# Side-chain changes in a minibinder directed at TonB

The starting design is a 64-residue minibinder built from a helix and several strands, and the model cannot place it on its target with any confidence. That target is the energy transducer TonB from Christiangramia, whose sequence here may represent only one domain.

Target: MKFISFLSLLFLFSHPIQSQNSEIVAWDEVEKTPVFVGCSESGNISTCSKKAFIDFVINQFNQELISESESAYTLNFRIIIGTDGKLRWSSVKGNNDEIELEGRRILSILPAYSPGLVNDQPVNVMVSYRIELEKQNEISNVRSVDIPPIPRDCENNDDKRTCLAENISRYVNRSFNTDILRSKKKGNSIFRTTVNFVISEQGKIVDITADGENEVFNQEAIRVVSTIPSMRPAILNDKPVAVSYSLPVVVGISNI

Starting design: MKLYFRLDEDDPEIYVKDVENELEALKFLLETGLRISAEDKDGIPIYFVHAEDGSTYIFTLIEE

Predicted complex (target, then binder):
Amino acid sequence: MKFISFLSLLFLFSHPIQSQNSEIVAWDEVEKTPVFVGCSESGNISTCSKKAFIDFVINQFNQELISESESAYTLNFRIIIGTDGKLRWSSVKGNNDEIELEGRRILSILPAYSPGLVNDQPVNVMVSYRIELEKQNEISNVRSVDIPPIPRDCENNDDKRTCLAENISRYVNRSFNTDILRSKKKGNSIFRTTVNFVISEQGKIVDITADGENEVFNQEAIRVVSTIPSMRPAILNDKPVAVSYSLPVVVGISNI
Amino acid sequence: MKLYFRLDEDDPEIYVKDVENELEALKFLLETGLRISAEDKDGIPIYFVHAEDGSTYIFTLIEE
Repeated sequence: MKFISFLSLLFLFSHPIQSQNSEIVAWDEVEKTPVFVGCSESGNISTCSKKAFIDFVINQFNQELISESESAYTLNFRIIIGTDGKLRWSSVKGNNDEIELEGRRILSILPAYSPGLVNDQPVNVMVSYRIELEKQNEISNVRSVDIPPIPRDCENNDDKRTCLAENISRYVNRSFNTDILRSKKKGNSIFRTTVNFVISEQGKIVDITADGENEVFNQEAIRVVSTIPSMRPAILNDKPVAVSYSLPVVVGISNI
Repeated sequence: MKLYFRLDEDDPEIYVKDVENELEALKFLLETGLRISAEDKDGIPIYFVHAEDGSTYIFTLIEE
């Protein structure tokens, strides 16, 4: 396996390759910026997509890595969003190795963008972010609690976190009414949103929002999440705690 | 500037090419079609090129 991978690299260096994949344009100079999931119908796509990246990082960041005794934690990203909308290059710098490792982990789960365009052609786009991290209080991240919320069907499952995620996804998939998304125009449509909610200290779903660009899709996603049955609450330091949860929802519709 | 290559941290560095600046090094490495992560060690850029089989190739960019 190493020899095959090494020979592939040698081939690339030994033969000229003509590719538009090498052009890099700064975000502030590109004609049309990359579009973060959920920003395609925003009144300002560039601002929406920059904010969405920052919010994604803050929401995914492991709060256990943030000490209250530090005056500030900073995470600096330099990234290139490739011509396929996927992250092609990244540099992560932070206060220490643990913060930088967490930053790289978050980038590894970053959703694909719609690529940036110049004259309707995809280009590589470079952008930098400086993100200041704060300890979040009162509502815990589901990843940072000792015991996650436990749906009834997960009480005997050894992997509670995986079971929770699968339980919520299956429930939403079974309960989602796709008929409201159908169109008279033939073809395929893809709808996306992220539903953010809190699982309270009582195990109830509260504070439901959806940030997709299609409001009909958002309202159905909110309705479905609101019907999720109560579950056992998360536990942190032997106490029930509220936790935040982010649920990506993607539905494809084939209009025949 | 000079771009060097290693298969592993402990391997000797192999000269690849001259580049004018970091941007030219990135353009060169982007032609691999692979995902690249960058680090800085004492002011020296290090690029990790992530192959599809899970292995990582190491490039270092050295000032003359």

All structures and binding effects described here are computed predictions, not measurements. Each mutant is made from, and compared with, the best design so far, called the parent. Residues belong to the binder unless attributed to the target.

## K27->E and F48->Y

With K27->E and F48->Y, predicted affinity falls. The first change reverses a charge on the helix, and the second adds a hydroxyl to a ring in strand 4. Neither mutant nor parent docks reliably, so contacts cannot explain the difference.

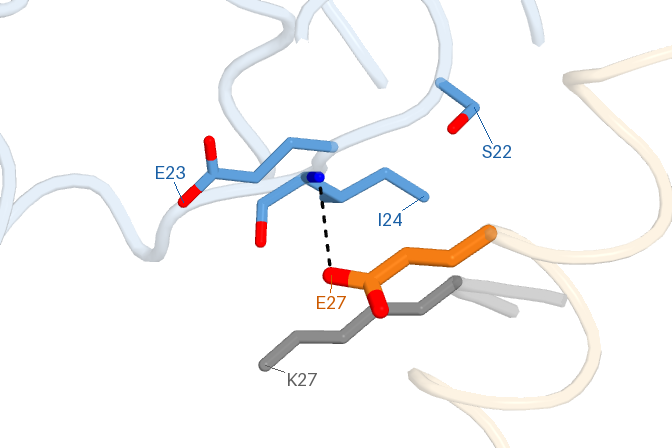
K27->E near target S22, E23 and I24, with the old side chain gray, the new one orange and target residues blue. Dashes in these pictures mark polar contacts in a single prediction; some don't hold up in repeat predictions, and the text doesn't count them.

## L26->F, L30->S and L34->A

The mutant carrying L26->F, L30->S and L34->A is less likely to bind, by the model. One helix leucine becomes aromatic and another small and polar, while strand 3 loses hydrophobic bulk at position 34. The placement remains uncertain.

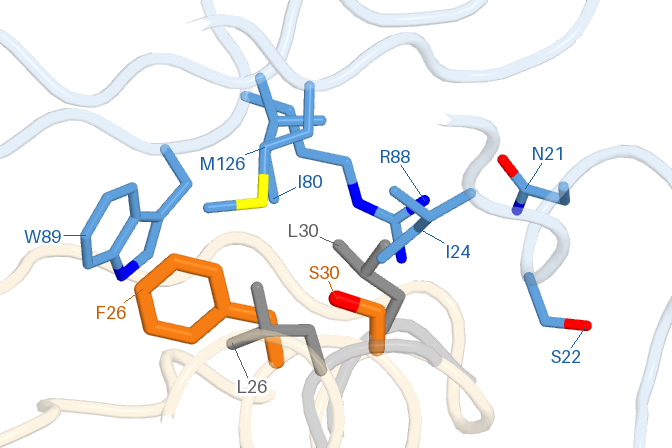
L30->S and L26->F with target N21, S22, I24, I80, R88, W89 and M126.

## L26->R and Y57->H

Combining L26->R with Y57->H is predicted to be damaging. A charge replaces a hydrophobic helix residue, and strand 5 receives a smaller, more polar ring. There is no dependable interface from which to read a cause.

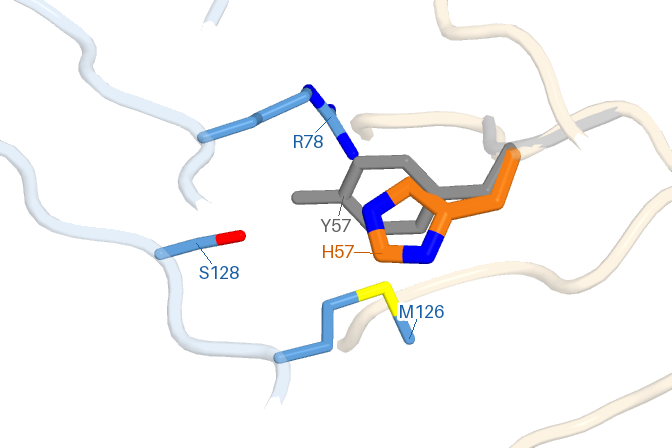
Y57->H near target R78, M126 and S128, with the old binder superposed on the new pose.

## K27->L and A51->R

K27->L and A51->R give a mutant predicted to bind more weakly. The helix gives up a positive charge and strand 4 gains a bulky one, but the binder still finds no definite site.

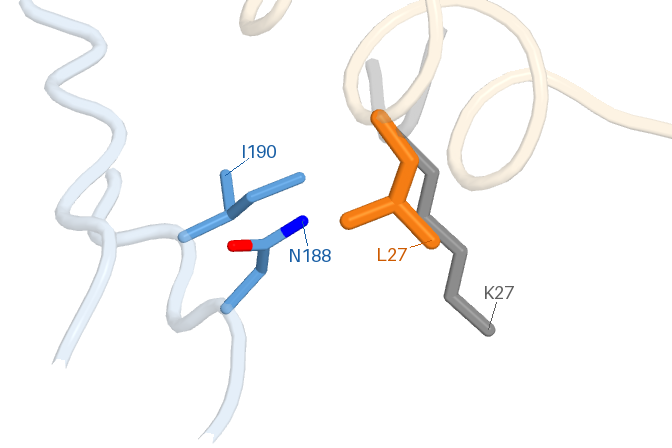
K27->L near target N188 and I190, with the old binder superposed on the new pose.

## E31->D and D53->V

After E31->D and D53->V, predicted affinity falls. Shortening an acid on the helix and making a loop residue hydrophobic leave the docking unresolved, and the starting design remains the parent.

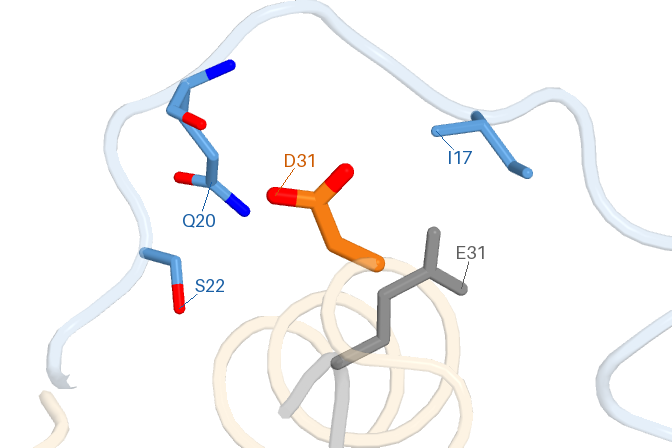
E31->D beside target I17, Q20 and S22.

## G33->A, S37->F and A38->S

With G33->A, S37->F and A38->S, the modelled interface improves greatly, and this mutant becomes the parent. The binder now has a well-defined position. In strand 3, S38 pairs its backbone with that of target S90 and makes further hydrogen bonds to target W89 and the S90 backbone. F37 grazes target S90, and in the preceding loop the backbone of A33 hydrogen-bonds to target R88.

This arrangement suggests pairing along a target strand, with the small serine hydroxyl supplying a bond that alanine cannot. Because the changes arrive together, none can be credited alone.

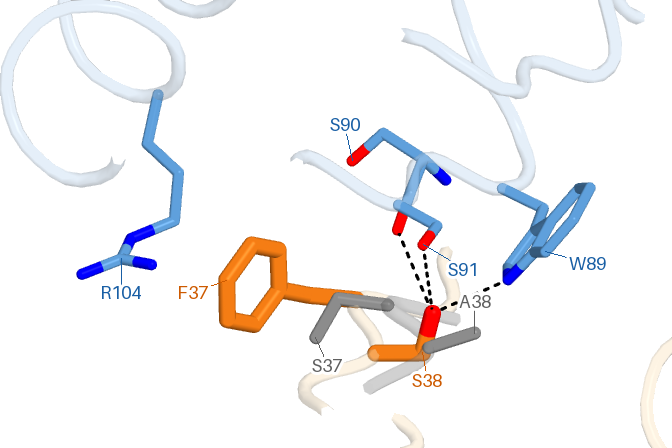
A38->S and S37->F with target W89, S90, S91 and R104.

## E22->D, K27->R and R35->T

E22->D, K27->R and R35->T are together predicted to be severely damaging, and the defined placement is lost. In the parent's helix, E22 forms a salt bridge with target R78 and K27 rests against target I24. R35, in strand 3, only brushes target L87 and R88. Both helix changes conserve charge, so altered reach or shape, or the loss of the arginine at 35, may be responsible.

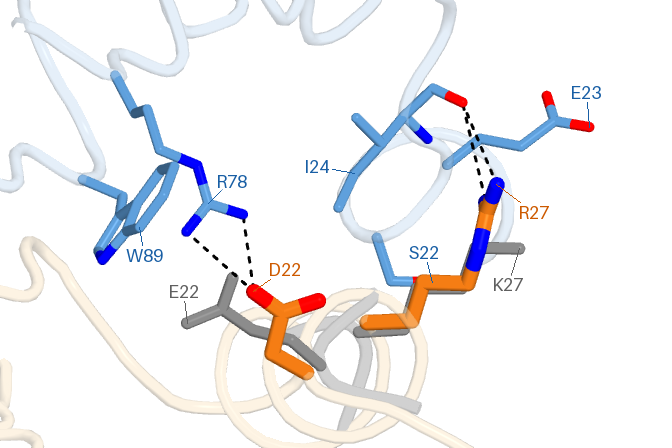
K27->R and E22->D with target S22, E23, I24, R78 and W89.

## L30->D and F37->Y

Predicted affinity falls sharply with L30->D and F37->Y, and the mutant no longer docks convincingly. The parent's L30 lies against target R88 and hydrogen-bonds to it through its backbone, whereas F37 only skims target S90. An aspartate might seem a good partner for arginine, but it gives up the nonpolar surface that leucine presents, a plausible cause of the loss.

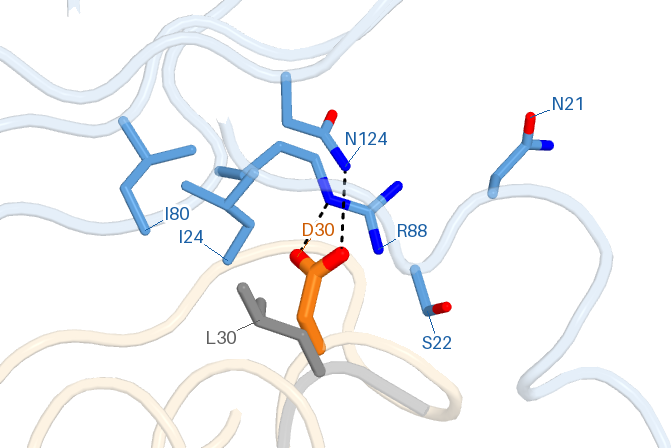
L30->D among target N21, S22, I24, I80, R88 and N124.

## L26->Y and E52->Y

The mutant with L26->Y and E52->Y is much less likely to bind, by the model. Its position becomes uncertain. In the parent, L26 sits against the ring of target W89, while the loop residue E52 has no lasting target contact. Suspicion therefore falls on position 26, where tyrosine may be too large or too polar.

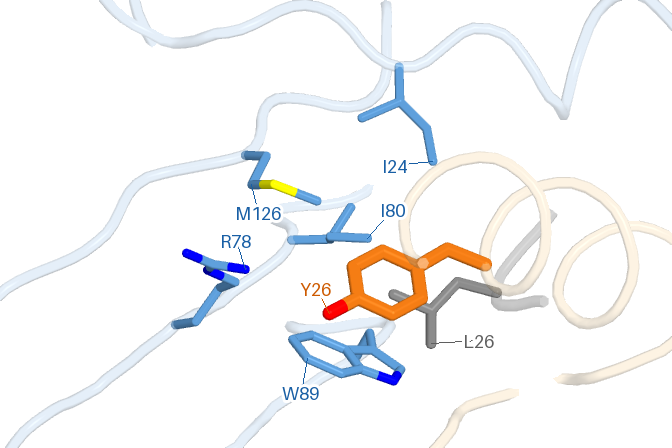
L26->Y among target I24, R78, I80, W89 and M126.

## L23->I and F37->Y

Pairing L23->I with F37->Y is predicted to be advantageous, and both changes are carried forward. On the helix, L23 contacts target I24 and M126, whereas I23 keeps only M126. Y37 exchanges phenylalanine's faint contact with target S90 for packing and a hydrogen bond with target R104, consistent with an aromatic ring and hydroxyl suiting arginine. Since tyrosine is accommodated here, L30->D is the likelier cause of the earlier loss.

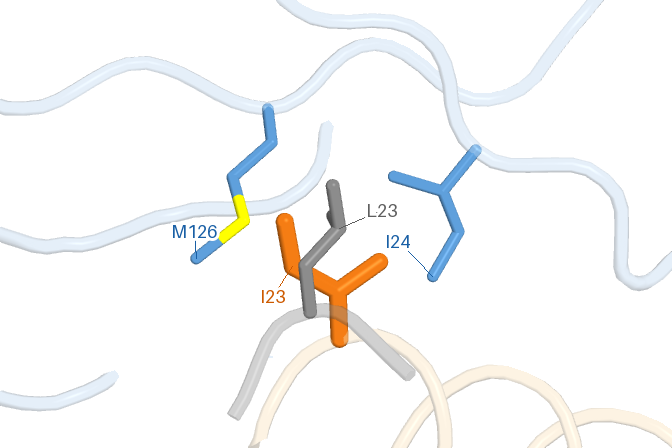
L23->I beside target I24 and M126.

## F5->K and L34->V

Predicted affinity rises with F5->K and L34->V, making this mutant the parent. F5, in strand 1, lies against target F6, but K5 has no persistent partner. V34 merely grazes target R88, as the leucine did. These contacts do not explain the gain. The binder shifts on the target, and valine's preference for strands might also contribute.

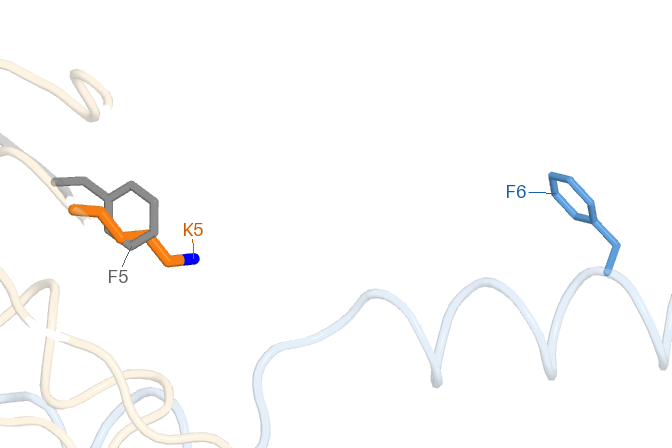
F5->K beside target F6.

## D8->N, Y37->W and E39->K

The modelled interface improves with D8->N, Y37->W and E39->K, and all are retained. In the shifted parent, Y37 only brushes target S90 and R104, whereas W37 lies firmly against R104. A broad indole ring is well suited to an arginine side chain and may account for the gain, although it is not tested alone. K39 loses the glutamate's marginal contact with target R104, and loop position 8 has no stable partner before or after.

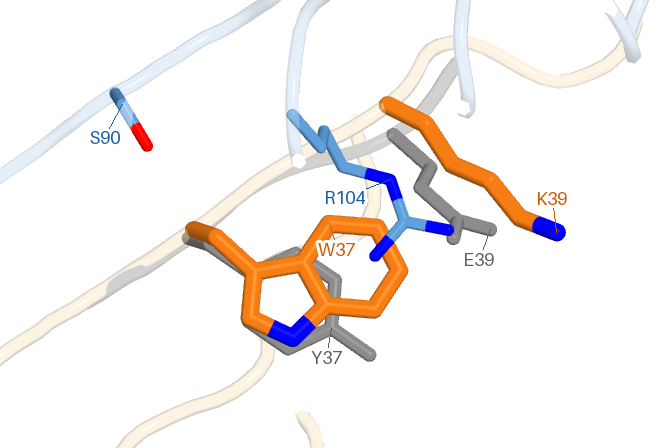
Y37->W and E39->K near target S90 and R104.

## K27->E, R35->L and Y47->F

K27->E, R35->L and Y47->F yield a mutant predicted to bind far more weakly. No reliable placement survives. The parent's K27 forms a salt bridge with target E23 and rests on target I24, so glutamate would bring like charges together. R35 lightly contacts target L87 and R88, and Y47, in strand 4, just reaches target W89. Their separate contributions cannot be resolved.

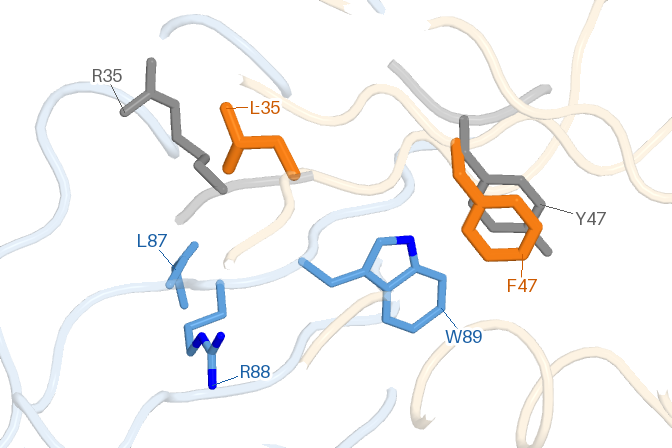
R35->L and Y47->F near target L87, R88 and W89, with the mutant superposed on the earlier design's pose.

## K27->E and W37->F

With K27->E and W37->F, the modelled interface deteriorates. The binder stays docked, and E27 lies against target E23 and I24, hydrogen-bonding to the I24 backbone, but the salt bridge is gone. F37 still meets target R104, with a smaller ring. Either loss could outweigh the new hydrogen bond.

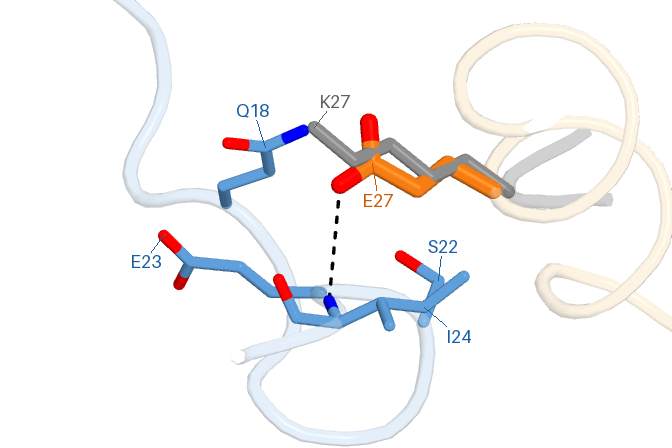
K27->E with target Q18, S22, E23 and I24.

## W37->F and Y47->F

The combination of W37->F and Y47->F is less likely to bind, by the model. The partners are unchanged: position 37 rests against target R104, and position 47 skims target W89. That both mutants with W37->F fare worse suggests that ring size matters, although the missing hydroxyl at 47 may share the cost.

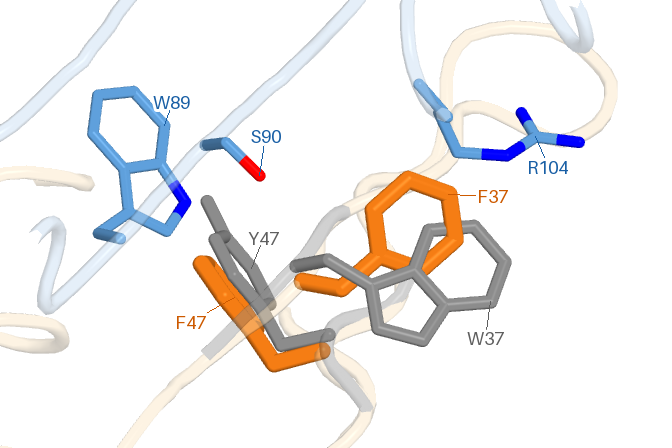
W37->F and Y47->F with target W89, S90 and R104.

## D10->K, K27->E and R35->L

Predicted affinity falls steeply with D10->K, K27->E and R35->L. Loop position 10 has no steady target contact in either form. E27 loses the salt bridge to target E23, while lying against target S22, E23 and I24 and hydrogen-bonding to the I24 backbone. L35 meets target R88 more fully than arginine does, so closer packing alone evidently does not make a better design.

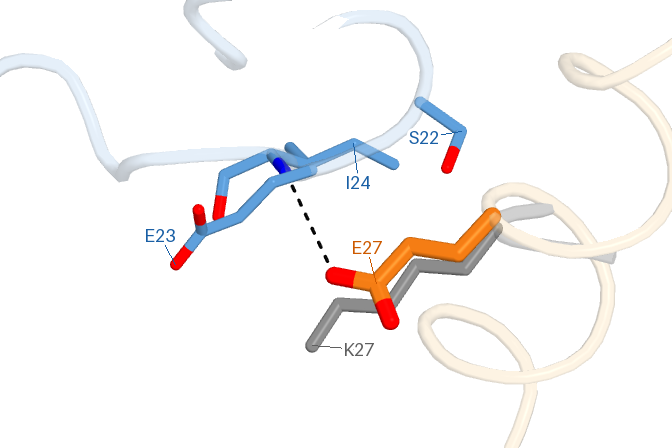
K27->E beside target S22, E23 and I24.

## E22->D, I23->V and R35->M

Under E22->D, I23->V and R35->M, the modelled interface deteriorates markedly. D22 preserves the salt bridge with target R78, but the smaller V23 loses target M126 and only grazes target I24. M35 gains packing against target R88. Every mutant that replaces R35 suffers a large predicted loss, which hints at a role its slight contacts do not reveal, although it is never changed alone.

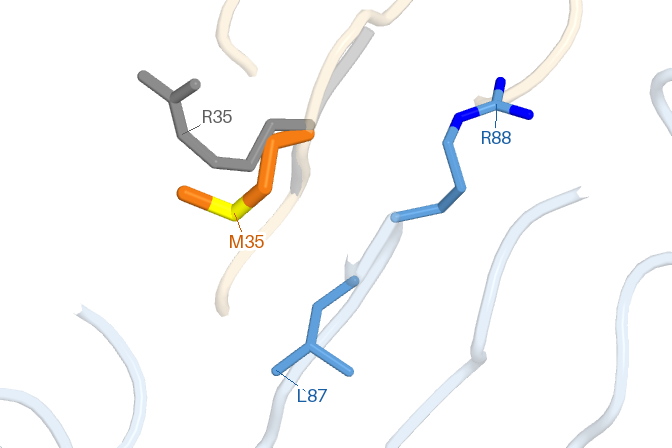
R35->M beside target L87 and R88.

## What the target asks of a binder

The best design overall is the mutant made by D8->N, Y37->W and E39->K, which also inherits F5->K, L23->I, G33->A, L34->V and A38->S. It has a confidently modelled interface and is far more likely to bind than the starting design, by the model.

Final design: MKLYKRLNEDDPEIYVKDVENEIEALKFLLETAVRIWSKDKDGIPIYFVHAEDGSTYIFTLIEE

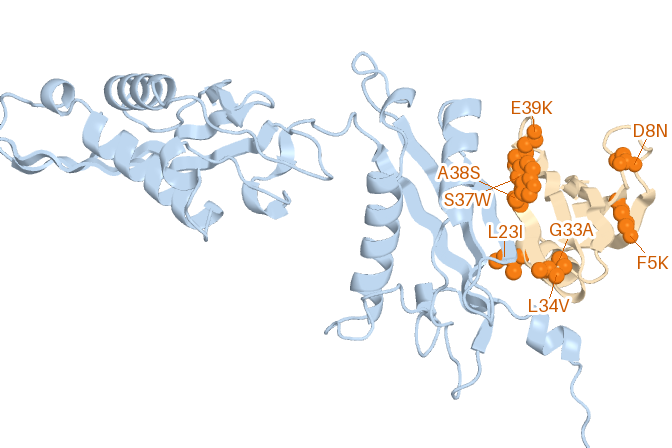
The whole final complex, with the target pale blue, the binder pale orange and side chains that differ from the start shown as orange spheres.

The predictions favor a binder that pairs with the target strand running from R88 to K93. I36 makes backbone hydrogen bonds with target R88 and S90 and rests against W89, while the backbone of A33 also bonds to target R88. Position 38 suits a small hydroxyl side chain that bonds to target W89 as its backbone pairs with S90. A large aromatic at 37, preferably tryptophan, meets target R104, and an acid at 40 forms a salt bridge with target K93.

On the helix, the predictions favor aliphatic side chains: I23 against target M126, L26 against target W89, and L30 against target S22, I24 and R88. Complementary charges accompany them, with E22 facing target R78 and K27 facing target E23.

The changes to avoid, all inferred from mutants with several changes, are aromatic or charged residues at 26, small polar or acidic residues at 30, an acid at 27, smaller side chains at 23 or 37, and replacement of R35.